Target, the core-binding (CB) domain-containing protein from Marinobacter (possibly one domain of it): MSKSPFLQSVRTEIRTKQYSYRTEKTYLYWVRQFILFNDKKHPEVMGNREIERFLNHLAVNRGVSPATQNQALCAIIFLYKNVLKREIENLHYKMSKTPRRILFATLLPPSY

Starting antibody Fv (chains numbered sequentially; H: and L: mark heavy and light residues, and target residues have no prefix): VH: QITLKESGPTLVKPTQTLTLTCTVSGFSLSRYAVHWIRQPPGKALEWLGVILSIGPAYYNAAFMSRLTITKDNSKNQVVLTMNNMDPVDTATYYCARFNFSISTIVYWGQGTLVTVSS VL: DIQMTQSPSSLSASVGDRVTITCKASQDINGSLAWYQQKPGKAPKLLIYDASKRATGVPDRFSGSGYGTDFTFTISSLQPEDIATYFCQQIGVYPWTFGQGTKLEIK

In silico complex, binder last:
Amino acid sequence: MSKSPFLQSVRTEIRTKQYSYRTEKTYLYWVRQFILFNDKKHPEVMGNREIERFLNHLAVNRGVSPATQNQALCAIIFLYKNVLKREIENLHYKMSKTPRRILFATLLPPSY
Amino acid sequence: QITLKESGPTLVKPTQTLTLTCTVSGFSLSRYAVHWIRQPPGKALEWLGVILSIGPAYYNAAFMSRLTITKDNSKNQVVLTMNNMDPVDTATYYCARFNFSISTIVYWGQGTLVTVSS
Amino acid sequence: DIQMTQSPSSLSASVGDRVTITCKASQDINGSLAWYQQKPGKAPKLLIYDASKRATGVPDRFSGSGYGTDFTFTISSLQPEDIATYFCQQIGVYPWTFGQGTKLEIK
């Protein structure tokens, strides 16, 4: 079983920025999901293509909410900007379209 | 301007160890990975491995037992060491760098031909 | 490992001709494919990335298409300076693997 020295470096950087434990958990989750989606390729040899494919996958295939997709995006921006020291620019991806308006409307009226 | 240049011996005898140096300019080895790729005469390119900015090297399993990639960030040098050279290892050896924005190798060294023969 | 099978291995065509080269991956690589031009004694030069996008400064006559396992590279009107070997690369999975190349000659 290999440990992930890279994920440890991400954790260390999150703690250096004094982010909350909840943020640490969320960012590590999304970084791990991003790596797994790309066949465990190291983020240092991934770029805009891999990021866009992952965000599109979240929106189209997993159907995540806009808030969830933005959470993943923030984690990836942190990964590249703070850990890998690269700015992410010119990302082109599909924004999540939420079924949440439908779910929210369904949940609100019946309860009251 | 981003450049990479390979240097080292052009002739190596069978069983000897090859050492090649890639000298880089226009970017920092502390921030970017460098790949080694070779091309035997008349044959397809072969990816040998990569050394990451923060540490480990990863190798193609086919070469892993005799290949070591190291670097010295302060000298802007990446070093390929390949043990037990054989005539089938005759090839042009390249170092190369990934372009983040298009997720592809764009920057290649000129390459250096290494001939393995008695 | 993903094997990249390229065809034809060599090709002779006249200036102005349309040239087509194909590349097949042994496994689905989505669009993670690049096309390179290599002239004798020179390093490869990137022409097409993401299967279909031209790299900066690459003339419009060069194009690529495909997704999944089957990919095509096209030169719409062959020019004399296009004499070279052309090859594909999958960049989706380690180890990165390359086609054996197509040697293109004029005449």

All structures and effects on binding below were computed, and none was tested experimentally.

## Candidate 1

H:Ala33Gly/L:Gly92Asp changed a CDR-H1 alanine that lay against Glu44 and a CDR-L3 glycine that grazed Asp39 and Lys41. The pair rendered the binder less potent in the prediction, so the starting design remained the parent sequence. L:Asp92 formed a salt bridge with Arg53, while H:Gly33 kept only its backbone hydrogen bond to Glu44. Lost packing, there and at H:Phe100, may have outweighed the new charge pair.

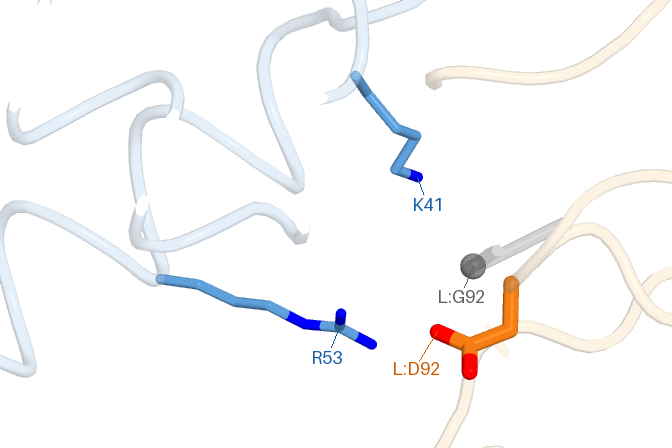
L:Gly92Asp, with the old residue in gray, the new one in orange and target Lys41 and Arg53 in blue. Dashes in these pictures mark polar contacts in a single prediction; only those that persist from model to model count as bonds in the text.

## Candidate 2

L:Tyr94Leu replaced a CDR-L3 ring that rested on Lys41 and Val45. The substitution seemed to help predicted binding and was kept. Leucine only brushed those residues, but nearby L:Gly92 gained a backbone hydrogen bond to Lys41. The smaller side chain may have let the loop settle better.

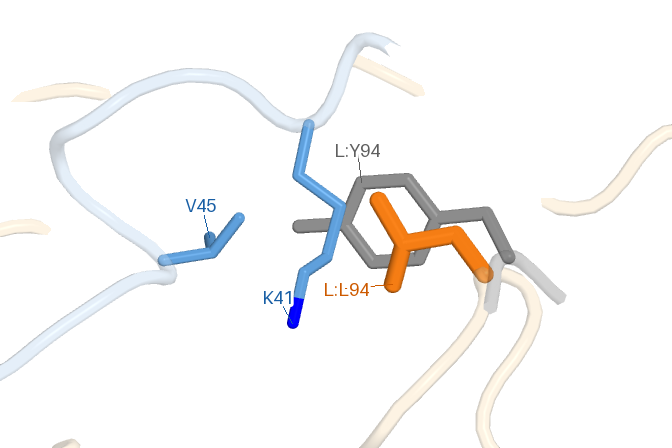
L:Tyr94Leu beside target Lys41 and Val45.

## Candidate 3

H:Phe98Ile/H:Phe100Met exchanged two CDR-H3 rings, the first touching Val45 and Met46, the second Met46, Gly47, Ile51, Tyr80, Arg86 and Ile88. Carrying both, the binder was predicted to bind worse than the parent sequence, which was retained. Neither replacement packed against Met46, and methionine also lost Ile51 and Ile88. Broad aromatic faces probably filled this largely nonpolar patch better.

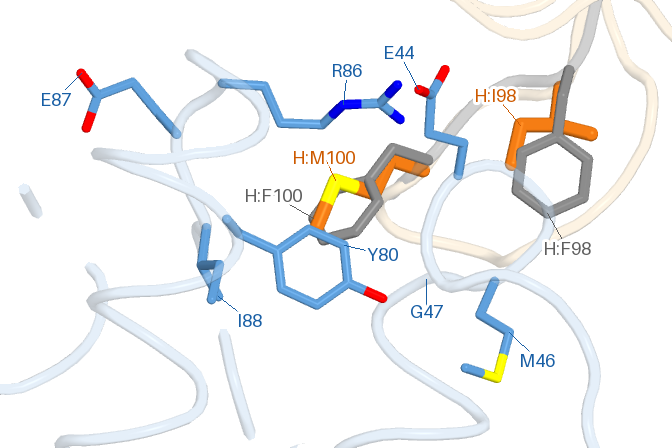
H:Phe98Ile/H:Phe100Met with target Met46, Gly47, Tyr80, Arg86 and Ile88.

## Candidate 4

L:Asn30His altered a CDR-L1 residue lying against Arg53. According to the prediction, the variant bound about as well as the parent sequence, and it was not adopted. Histidine made the same contact, suggesting that either polar side chain could serve.

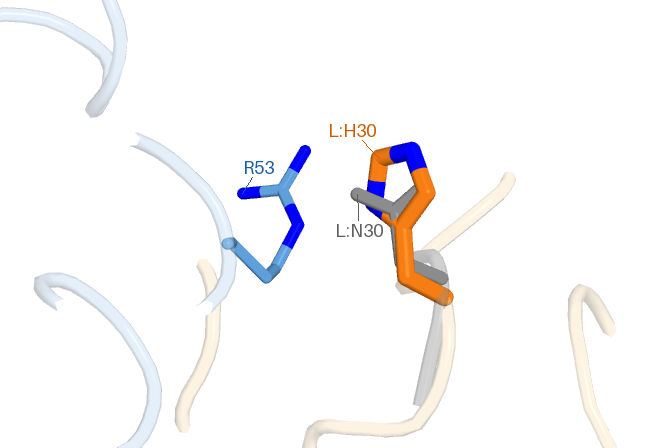
L:Asn30His next to target Arg53.

## Candidate 5

H:Phe100Glu/H:Ser103Asp put two acids into CDR-H3. The phenylalanine had covered the patch around Met46 and Tyr80, and the serine had hydrogen-bonded to Glu50 and the backbone of Gly47, Asn48 and Arg49. As a result of the pair, predicted affinity fell sharply, and both were dropped. The complex could not be modeled reliably, leaving the new contacts unknown. Burying one charge and placing another near Glu50 were plausible costs.

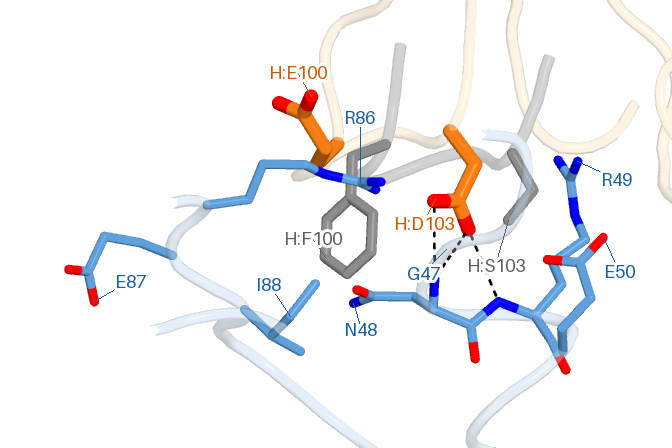
H:Phe100Glu/H:Ser103Asp with target Gly47 to Glu50 and Arg86 to Ile88.

## Candidate 6

H:Ser53Thr/L:Gly92Arg changed a CDR-H2 serine hydrogen-bonded to Glu44 and the CDR-L3 glycine whose backbone bonded to Lys41. Together they rendered the binder more potent in the model and entered the parent sequence. Those bonds survived, threonine added packing against Glu44, and arginine formed a salt bridge with Asp39 despite sitting near the like-charged Arg53. L:Val93 also met Asp39. Either substitution could have driven the gain.

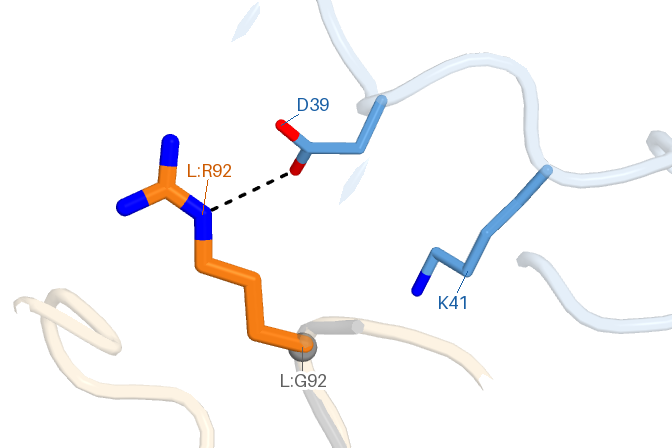
L:Gly92Arg beside target Asp39 and Lys41.

## Candidate 7

H:Phe100Pro/H:Val106Asp replaced the CDR-H3 ring, then touching Met46, Gly47 and Arg86, and a valine with no lasting target contact. The pair seemed to hurt predicted binding and was discarded. Proline preserved the backbone bond to Asn48 but packed only against Arg86. Its small ring probably covered too little surface, although the aspartate may have contributed indirectly.

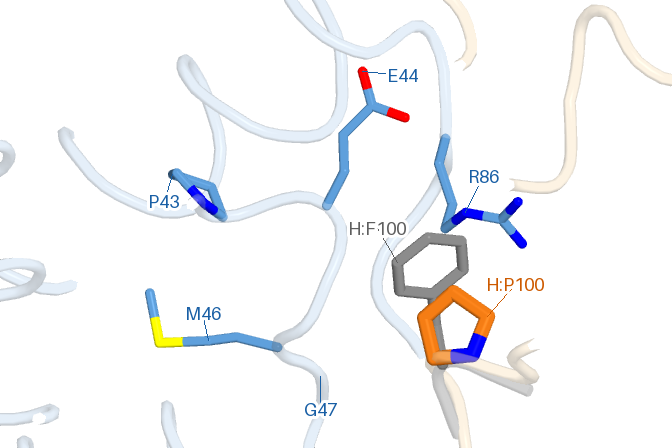
H:Phe100Pro with target Met46, Gly47 and Arg86.

## Candidate 8

H:Ser103Arg/H:Thr104Asp changed the CDR-H3 serine bonded to Glu50 and the Gly47 to Arg49 backbone, plus a neighbor that skimmed Arg49. Carrying these, the binder was predicted to bind far worse than the parent sequence, and neither was kept. No dependable binding geometry emerged. Serine's small hydroxyl suits the exposed backbone at the start of a helix, where arginine probably could not fit, but its effect was not isolated.

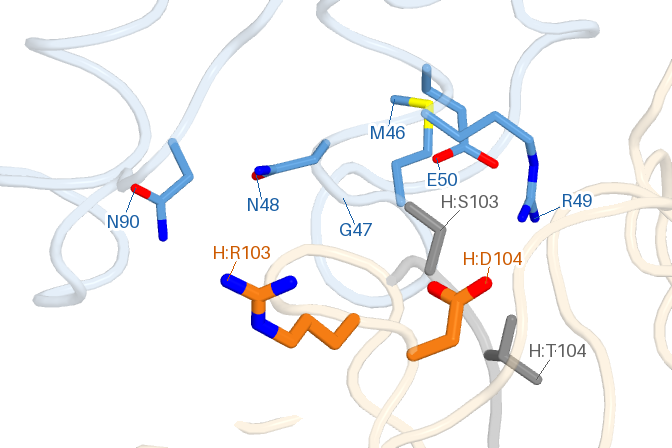
H:Ser103Arg/H:Thr104Asp laid onto the parent sequence's pose, with target Met46 to Glu50.

## Candidate 9

H:Thr53Tyr/L:Ser32Gly enlarged the CDR-H2 residue bonded to Glu44 and removed a CDR-L1 side chain bonded to Arg49. According to the prediction, this variant bound better, and it became the parent sequence. Tyrosine gave up the side-chain bond to Glu44 but reached Leu84, packing against it and hydrogen-bonding to its backbone. H:Ile54 also met Leu84, the H:Gly55 backbone bonded to Glu44, and H:Tyr58 touched His42. Glycine scarcely reached Arg49, so the broader CDR-H2 footprint was a plausible cause, though neither substitution was tried alone.

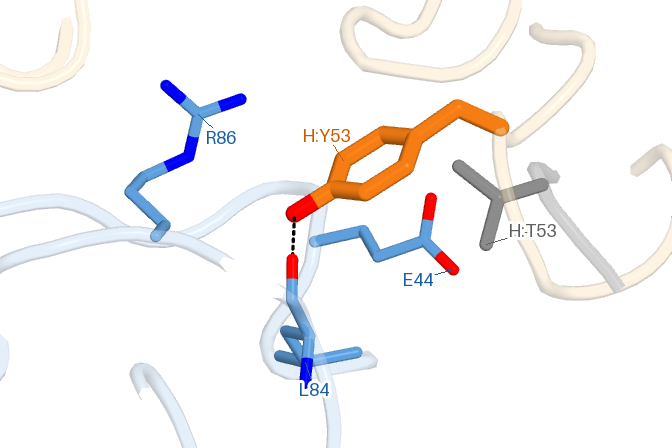
H:Thr53Tyr with target Glu44, Leu84 and Arg86.

## Candidate 10

L:Ile29Gln made a CDR-L1 residue polar where it had only grazed Arg49. Computed affinity held roughly steady, and isoleucine stayed. Glutamine gained a backbone hydrogen bond to Arg49, perhaps worth little more than the bonds to water it replaced.

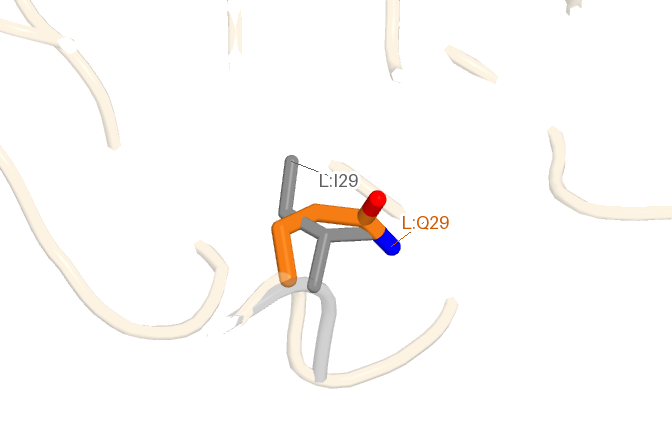
L:Ile29Gln, with no target residue close enough to be drawn.

## Candidate 11

H:Ile54Leu swapped isomers at a CDR-H2 position that touched Leu84 and bonded to Glu44 through its backbone. It left the binder neither clearly more nor less potent in the prediction and was not adopted. Leucine preserved both interactions, so the branching of this nonpolar side chain appeared unimportant.

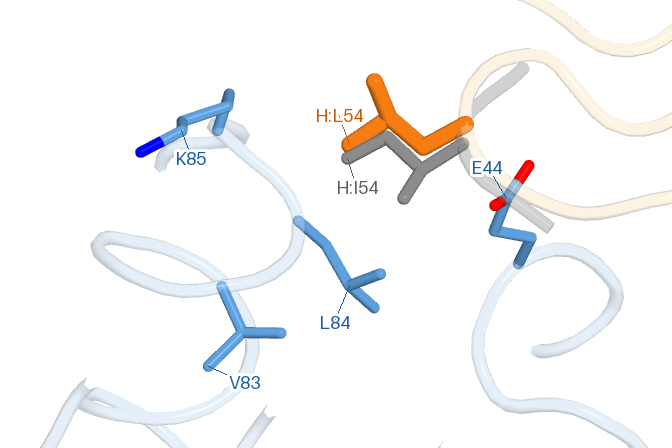
H:Ile54Leu with target Glu44 and Val83 to Lys85.

## Candidate 12

H:Tyr53Arg/L:Leu94Tyr replaced the CDR-H2 ring lying on Glu44 and Leu84 and restored tyrosine where leucine brushed Val45. The combination seemed to hurt modeled binding and was set aside. Arginine reached Val83 and Lys85, and L:Tyr94 packed against Val45, but H:Arg31 and H:Tyr32 lost interactions with Arg86. An added positive charge near Lys85 and Arg86 may have been unfavorable. However, the reversal of candidate 2 could also have explained the decline.

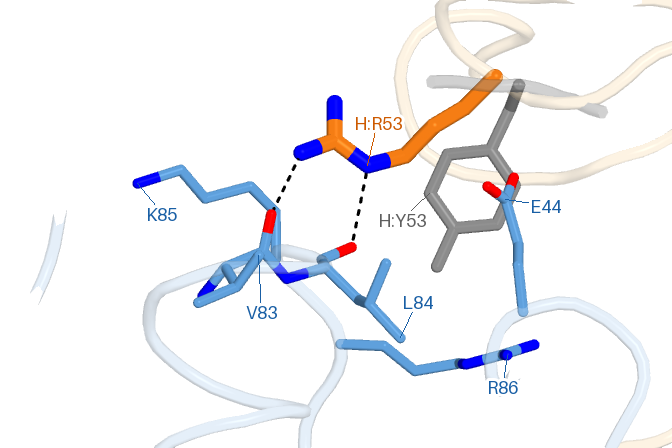
H:Tyr53Arg with target Glu44 and Val83 to Arg86.

## Candidate 13

H:Phe100Trp/L:Arg92His enlarged the ring contacting Met46 to Asn48, Tyr80, Arg86 and Ile88, and replaced the arginine paired with Asp39. Carrying both, the binder was expected to bind worse than the parent sequence, which stood. Tryptophan hydrogen-bonded to the Met46 backbone but lost packing against Met46, Asn48 and Ile88. Histidine bonded to Arg49 and left Asp39 behind. Poorer ring fit, the missing salt bridge or both may have been responsible.

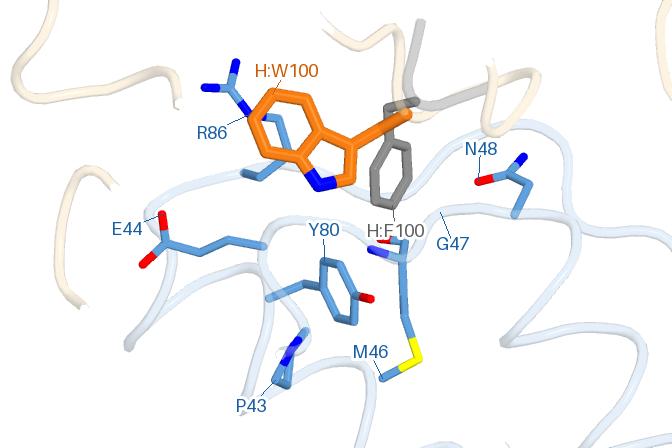
H:Phe100Trp with target Met46 to Asn48, Tyr80 and Arg86.

## Candidate 14

L:Asp50Trp placed a large ring where a CDR-L2 aspartate had formed a salt bridge with Arg49. According to the prediction, the variant bound worse than the parent sequence, so aspartate stayed. Tryptophan spread over Arg49, Glu50 and Arg53, but L:Lys53 now sat near Arg49 and L:Arg92 near Arg53. This basic surface apparently needed a countercharge more than extra packing.

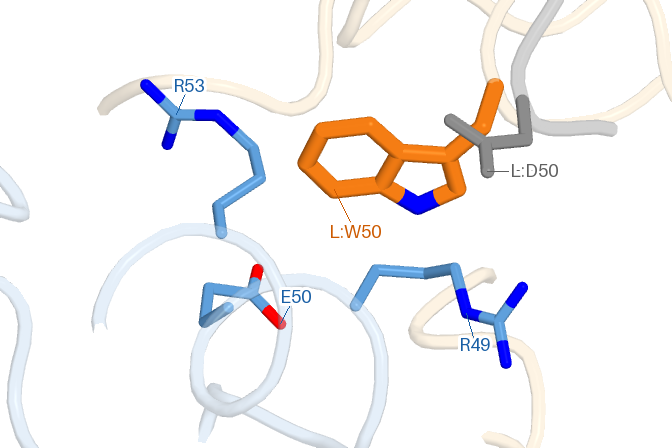
L:Asp50Trp beside target Arg49, Glu50 and Arg53.

## Candidate 15

H:Ile54Asn/L:Val93Asn put amides in place of a CDR-H2 isoleucine touching Leu84 and Glu44 and a CDR-L3 valine touching Asp39. As a result, predicted affinity decreased greatly, and the pair was rejected. L:Asn93 still met Asp39, but H:Asn54 made no stable contact, and the hydrogen bonds from H:Tyr53 to Leu84 and H:Gly55 to Glu44 disappeared. Losing a nonpolar anchor may have loosened CDR-H2, though the two substitutions were not separated.

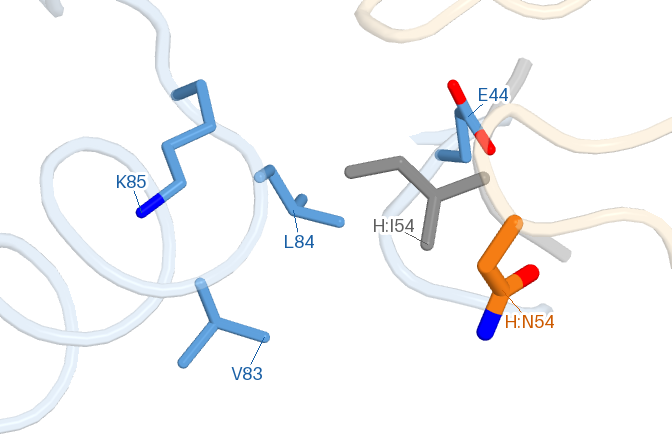
H:Ile54Asn with target Glu44 and Val83 to Lys85.

## Final design

Candidate 9 was the best overall, with predicted binding far better than that of the starting design. It carried H:Ser53Tyr/L:Ser32Gly/L:Gly92Arg/L:Tyr94Leu.

Final sequence: VH: QITLKESGPTLVKPTQTLTLTCTVSGFSLSRYAVHWIRQPPGKALEWLGVILYIGPAYYNAAFMSRLTITKDNSKNQVVLTMNNMDPVDTATYYCARFNFSISTIVYWGQGTLVTVSS VL: DIQMTQSPSSLSASVGDRVTITCKASQDINGGLAWYQQKPGKAPKLLIYDASKRATGVPDRFSGSGYGTDFTFTISSLQPEDIATYFCQQIRVLPWTFGQGTKLEIK

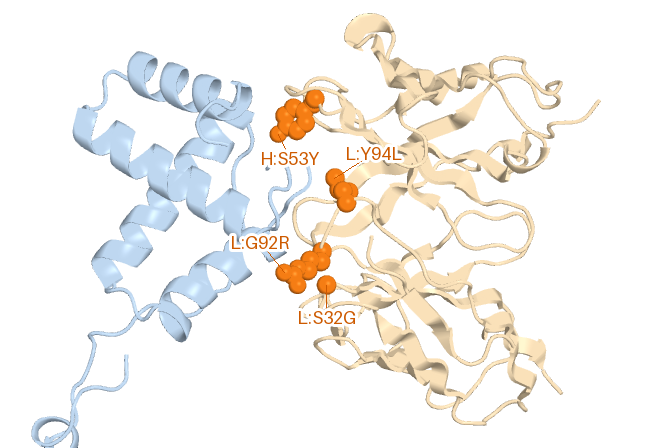
The whole final complex, with the target in pale blue, the binder in pale orange and side chains that differ from the start as orange spheres.

## What the predictions favored

In CDR-H3, the predictions favored the rings of H:Phe98 and H:Phe100 over the patch formed by Val45, Met46, Tyr80 and Ile88, and the small hydroxyl of H:Ser103 at the helix beginning with Asn48. In CDR-H2, they favored backbone hydrogen bonds to Glu44, with H:Tyr53 and a nonpolar H:Ile54 or H:Leu54 against Leu84.

In the light chain, they favored complementary charges, L:Asp50 facing Arg49 and L:Arg92 facing Asp39, along with L:Leu94 in place of tyrosine. L:Gly32 was carried in with H:Tyr53, while L:Ile29 and L:Asn30 each tolerated the substitution tried.

The clearest things to avoid were charged residues at and around H:Ser103 and a polar replacement for H:Ile54, followed by replacing H:Phe100, although all of that evidence came from paired substitutions. Trading the L:Asp50 salt bridge for bulk weakened predicted binding on its own.